Substitutions in a nanobody designed against flagellar protein FlbD

Target, bacterial flagellar protein FlbD: MIKLTGFNHKPFFINNELIEKIESTPDTVVTLTSGKKFVVIESPEEIISRIVDFKRKYTLENPEVIK

Starting nanobody, numbered sequentially rather than by an antibody scheme: QVQLQESGGGLVQAGGSLRLSCAASGGTFSISDMAWFRQAPGKAREFAAGIDLIDGTIDYEDSVKGRFTISRDNAKNTMYLQMNSLKPEDTAVYYCAALVSYYDPRRGAPVEEAYWGKGTQVTVSS

Predicted complex (target, then binder):
Amino acid sequence: MIKLTGFNHKPFFINNELIEKIESTPDTVVTLTSGKKFVVIESPEEIISRIVDFKRKYTLENPEVIK
Amino acid sequence: QVQLQESGGGLVQAGGSLRLSCAASGGTFSISDMAWFRQAPGKAREFAAGIDLIDGTIDYEDSVKGRFTISRDNAKNTMYLQMNSLKPEDTAVYYCAALVSYYDPRRGAPVEEAYWGKGTQVTVSS
Repeated sequence: MIKLTGFNHKPFFINNELIEKIESTPDTVVTLTSGKKFVVIESPEEIISRIVDFKRKYTLENPEVIK
Repeated sequence: QVQLQESGGGLVQAGGSLRLSCAASGGTFSISDMAWFRQAPGKAREFAAGIDLIDGTIDYEDSVKGRFTISRDNAKNTMYLQMNSLKPEDTAVYYCAALVSYYDPRRGAPVEEAYWGKGTQVTVSS
């Protein structure tokens, strides 16, 4: 799960494993595997960074990084 | 397609007030949210204030709370931003934005799309 921010500053969490596409038009649009699209204020690069950070925290090699 | 036109920008002394207007036209029935974003020179575009048109919820960026007030006139499809106690840090291009929410039959799913005005310059001198 990663946290993103909707159009009106509304925070939400998404299952990042369901993301099919992230595009800029001219705002950031996330498309899920279901076909659902939503607008977020984070850049595509920020979203990818959060996904990478989530996956790194998930690995057994980083359990002590929780501090 | 939704079209947005901002007005009311200009030059004002610190401590002064301005009222921005955003008139929406074309396909406005699908608009679920409207908001003001601002972009200061050399900075990313940032949320300032917004209103959810479905439930009436209003939110403000922390730096403008208590100074800015968002409102709307349903009869005119117009959103307003009253900006009081303006500071030089409020200098930016202010963009009106609208979120359209609809079911896309090609995708078989709900879709959001954002529409943006051309922006209006607000300059606050010290």

All structures and binding outcomes here are predicted, not measured.

1. The starting design is the first baseline. I51F/D59E alters CDR2, where Ile51 makes a backbone hydrogen bond to target Asn8 and Asp59 hydrogen-bonds to target His9. The mutant is predicted to engage FlbD less strongly than the baseline. No reliable pose emerges, and neither substitution can be singled out.

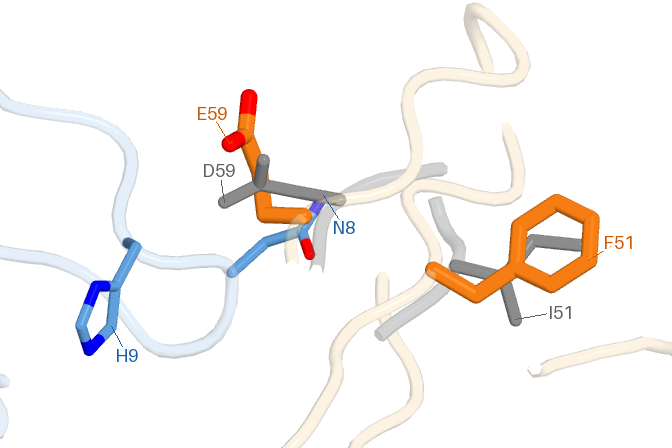
I51F/D59E near target Asn8 and His9, with old side chains gray, new ones orange and target residues blue. These views use one predicted model apiece and draw its polar contacts as dashes; some don't hold up in repeat predictions, and the text doesn't count them.

2. E112M/E113T lies in CDR3. Glu112 hydrogen-bonds to the backbone of target Lys37 and Val39 and rests against Phe38, while Glu113 only grazes Val39. The predicted effect is highly unfavorable for binding. The binder's placement is uncertain, but pairing with this target strand may be disturbed.

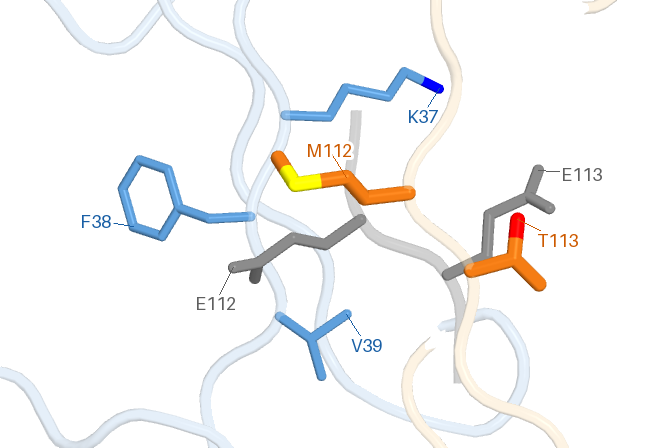
E112M/E113T overlaid on the baseline pose, with target Lys37, Phe38 and Val39.

3. A97F enlarges a CDR3 alanine that sits against target Phe7. In the computational screen, it is predicted to weaken binding greatly. No dependable complex forms, plausibly because a second ring cannot fit beside Phe7.

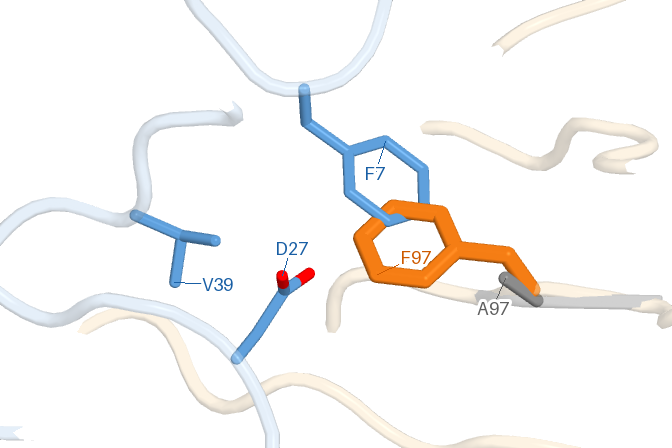
A97F overlaid on the baseline pose, with target Phe7, Asp27 and Val39.

4. G50K/D52G changes CDR2, where Gly50 brushes target Asn8 and Asp52 forms a salt bridge with target Lys10. According to the model, it likely diminishes binding sharply. The pose is unresolved, though removing an acid and adding a base near Lys10 could spoil the charge match.

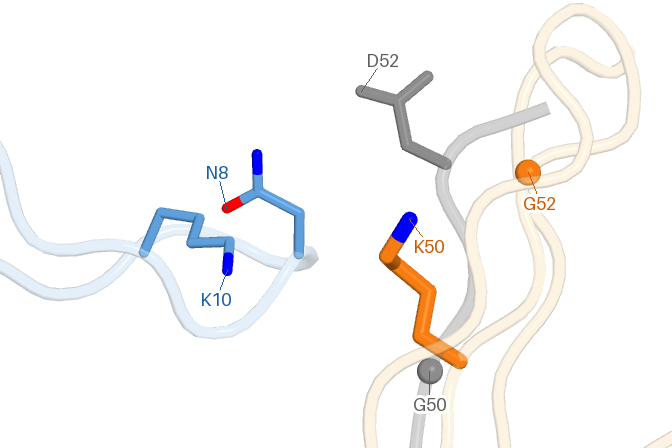
G50K/D52G with target Asn8 and Lys10.

5. G50E/R107W replaces the same glycine and CDR3 Arg107, which hydrogen-bonds to the backbone of target Gly35 and lies against the like-charged Lys37. The pair is computed to reduce affinity. Without a trustworthy pose the cause is unclear, but any relief of charge repulsion appears insufficient.

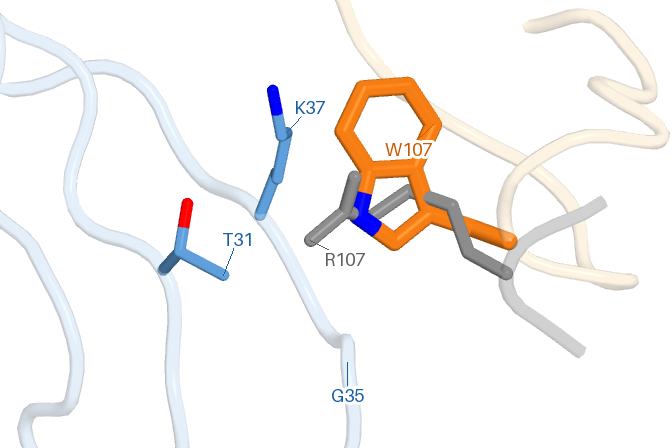
R107W overlaid on the baseline pose, with target Thr31, Gly35 and Lys37.

6. L99M replaces a CDR3 leucine touching target Phe7 and Val39. Once it is made, the modelled interaction is severely undermined. The binder cannot be placed with confidence; branched leucine may fit this hydrophobic patch better than flexible methionine.

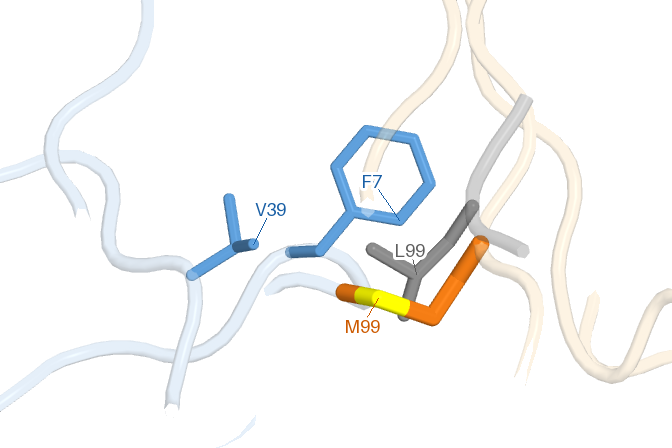
L99M with target Phe7 and Val39.

7. G50A/E113R changes two residues in marginal contact with target Asn8 and Val39, respectively. The mutant is predicted to bind about as strongly as the baseline and is not kept. Ala50 now rests on Asn8, while Arg113 stays peripheral. Binder Phe47 loses Asn8, and the salt bridge to target Lys10 from binder Asp33 passes to Asp55, so gains and losses may cancel.

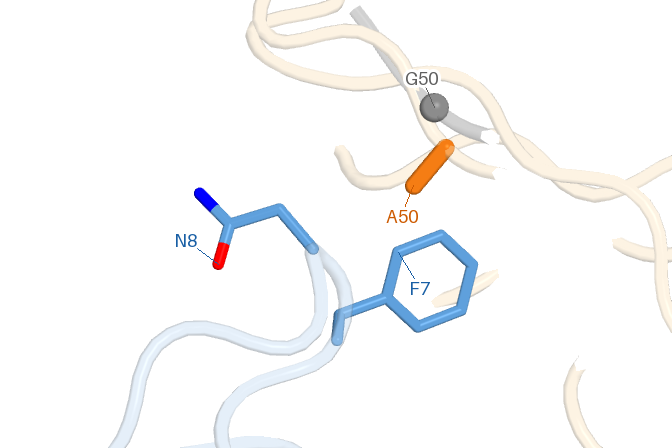
G50A with target Phe7 and Asn8.

8. D33W/E112Q replaces the strand-pairing Glu112 and CDR1 Asp33, which touches target Phe7, hydrogen-bonds to Asn8 and salt-bridges Lys10. The computed effect is favorable for binding, and the mutant becomes the baseline. Trp33 covers Phe7 and Asn8 without those polar bonds, while binder Asp55 picks up Lys10. Gln112 keeps the backbone bonds and adds packing against target Val39. Either the broad indole or the added strand contact could be responsible.

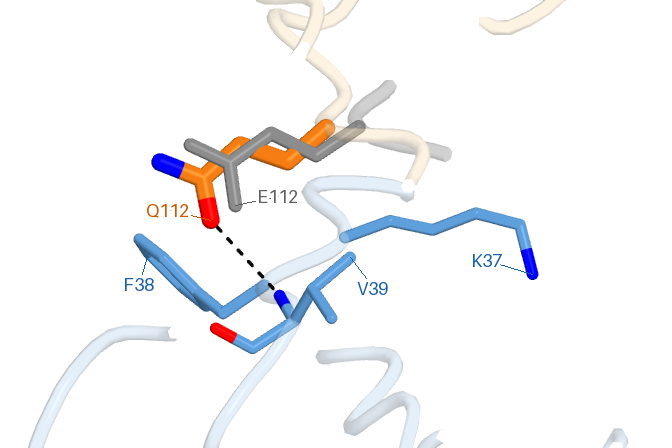
E112Q with target Lys37, Phe38 and Val39.

9. A98W enlarges a CDR3 alanine that scarcely reaches target Phe7. The screen predicts weaker binding. Trp98 gains no real contact, and binder Arg107 loses its hydrogen bond to target Gly35, suggesting that the bulk perturbs the loop.

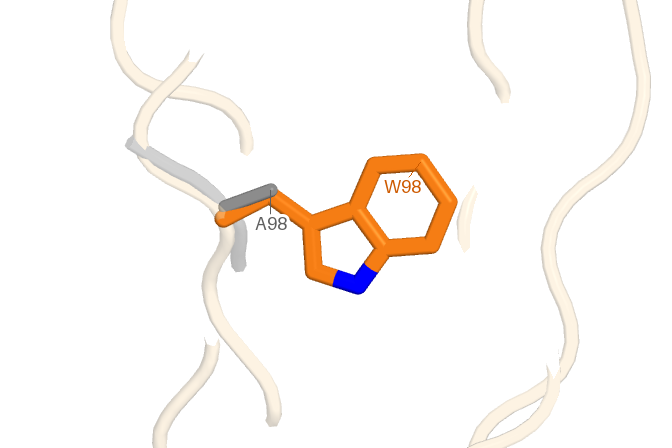
A98W, with no target residue close enough to draw.

10. A114S adds a hydroxyl to a CDR3 alanine that now contacts target Phe7 and Asp27. The model indicates that it likely enhances binding, and it is carried forward. Ser114 stays against Phe7 and hydrogen-bonds to Asp27, apparently giving the carboxylate a partner with little added bulk.

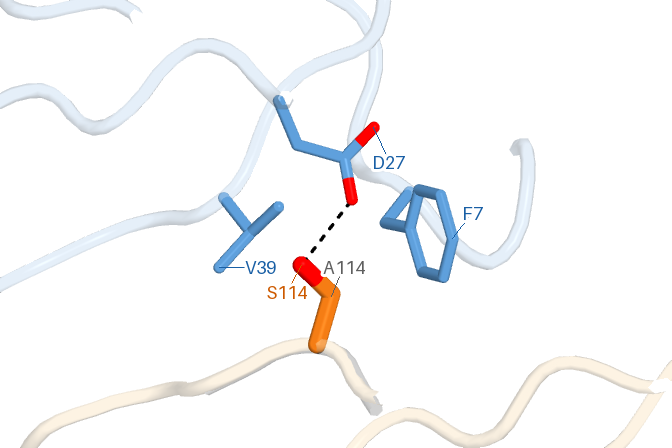
A114S with target Phe7, Asp27 and Val39.

11. D59E lengthens CDR2 Asp59, which has no persistent target contact in this baseline. The substitution is predicted to enhance affinity and is retained. Glu59 hydrogen-bonds to target His9 and packs against it, probably because the extra methylene supplies reach. This casts suspicion on I51F in the first mutant, although the backgrounds differ.

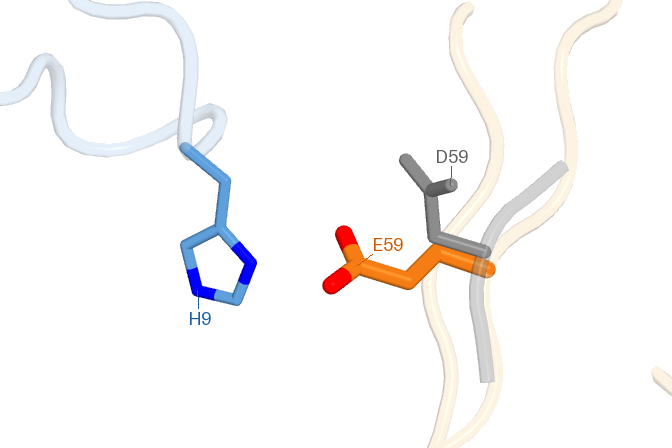
D59E with target His9.

12. S32I/P110E changes CDR1 Ser32, which lacks a stable target contact, and CDR3 Pro110, which touches target Lys36 and pairs backbone to backbone with Lys37. With both made, the modelled interaction is strengthened, and they join the baseline. Ile32 remains off the interface, and Glu110 keeps only the backbone bond. The contacts do not explain the gain, though attraction to the nearby target lysines is possible.

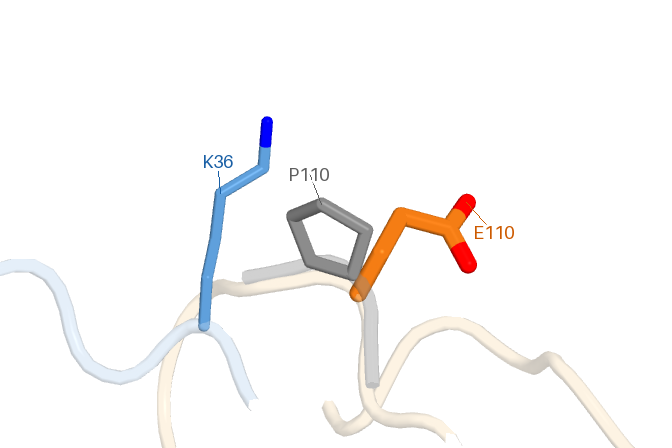
P110E with target Lys36.

13. A97I/V111Y enlarges two CDR3 residues, Ala97 against target Phe7 and Val111 against target Lys37. The mutant is predicted to engage FlbD far less strongly than the baseline. It has no reliable pose. Crowding at position 97 would agree with A97F, but Tyr111 may also contribute.

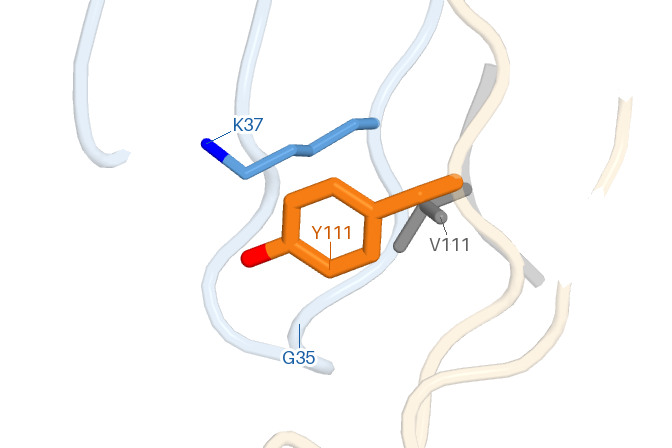
V111Y overlaid on the baseline pose, with target Gly35 and Lys37.

14. D52S removes the CDR2 carboxylate at position 52 that pairs with target Lys10. Its predicted effect is strongly unfavorable for binding. Although the resulting complex is uncertain, this single substitution suggests that the salt bridge matters, consistent with G50K/D52G.

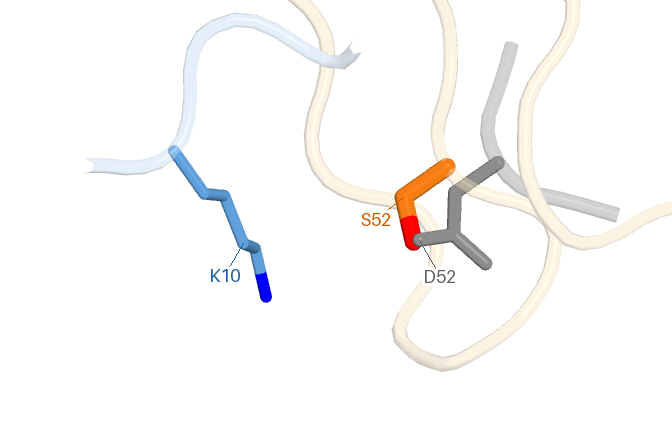
D52S with target Lys10.

15. E59K reverses the charge of the CDR2 glutamate bonded to target His9. The screen predicts much weaker binding. Lys59 only skims His9 and the hydrogen bond is gone, probably because lysine cannot stand in for the carboxylate as an acceptor.

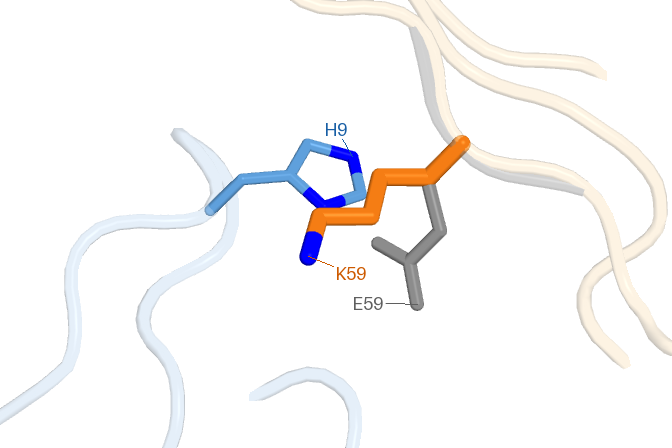
E59K with target His9, the baseline binder overlaid on the mutant's pose.

16. W33Y puts a smaller aromatic in place of the CDR1 tryptophan lying on target Phe7 and Asn8. By the model's account, it likely diminishes binding. Tyr33 keeps both partners and binder Phe37 regains contact with Phe7, so the contacts offer no clear cause. The indole may simply cover more surface.

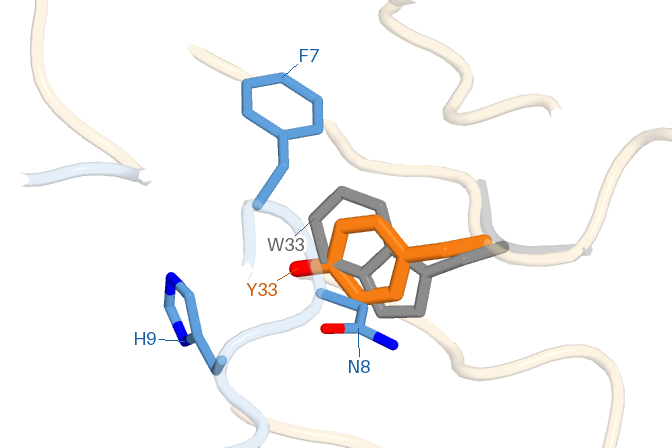
W33Y with target Phe7, Asn8 and His9.

17. A97F/E110Y introduces aromatics at CDR3 Ala97, beside target Phe7, and Glu110, backbone-bonded to target Lys37. The pair is computed to reduce affinity greatly. No credible pose results. A97F alone has a similar outcome in the starting design, so Tyr110 cannot be judged.

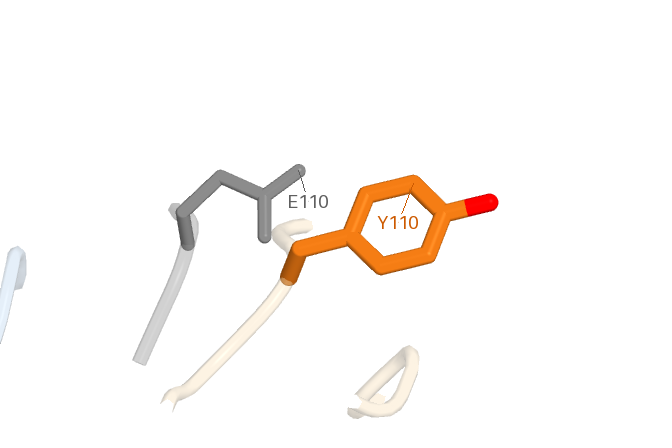
E110Y overlaid on the baseline pose, with no target residue close enough to draw.

18. V111A/S114I changes CDR3 Val111, against target Lys37, and Ser114, which touches target Phe7 and hydrogen-bonds to Asp27. Once both are made, the predicted interaction is badly undermined. Ala111 still meets Lys37. Ile114 contacts Phe7, Asp27 and Val39 without the hydrogen bond, and binder Ala97 loses Phe7. Bulk at 114, the lost bond or the smaller side chain at 111 could each contribute.

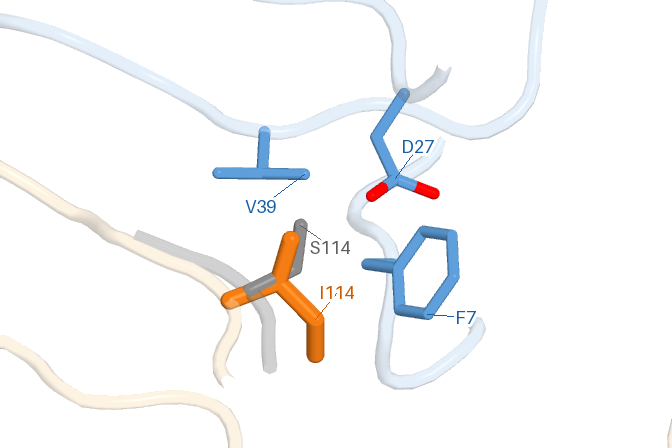
S114I with target Phe7, Asp27 and Val39.

The best design is mutant 12, which carries S32I/D33W/D59E/P110E/E112Q/A114S. It has a confidently modelled interface and is predicted to bind far better than the starting nanobody.

Final sequence: QVQLQESGGGLVQAGGSLRLSCAASGGTFSIIWMAWFRQAPGKAREFAAGIDLIDGTIEYEDSVKGRFTISRDNAKNTMYLQMNSLKPEDTAVYYCAALVSYYDPRRGAEVQESYWGKGTQVTVSS

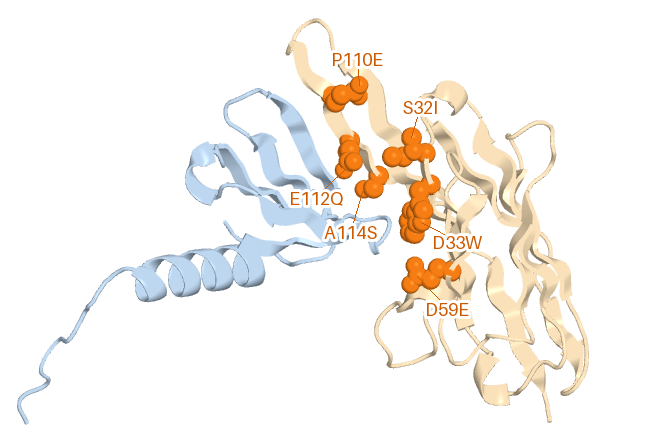
The final complex, with the target pale blue, the binder pale orange and side chains that differ from the start as orange spheres.

The predictions favor a close hydrophobic fit around target Phe7 and Asn8, with a large aromatic at binder position 33 (tryptophan over tyrosine), a small alanine at 97 and leucine at 99. Along the target strand from Gly35 to Val39, they favor a CDR3 that preserves the backbone hydrogen bonds of positions 110 and 112. Glutamate and glutamine serve there, with valine between them, though none of these is tested alone.

Around this core, the predictions favor matched polar partners: Asp52 for target Lys10, Glu59 for target His9, and a small hydrogen-bond donor, Ser114, for target Asp27. Framework Phe47 and Trp116, never varied, also contact His9 and Asp27, respectively. The predictions disfavor bulk at binder positions 97 and 98, methionine at 99, loss of the acid at 52 and lysine at 59. Charged residues at 50 and isoleucine at 114 are also suspect, but only on the evidence of paired substitutions.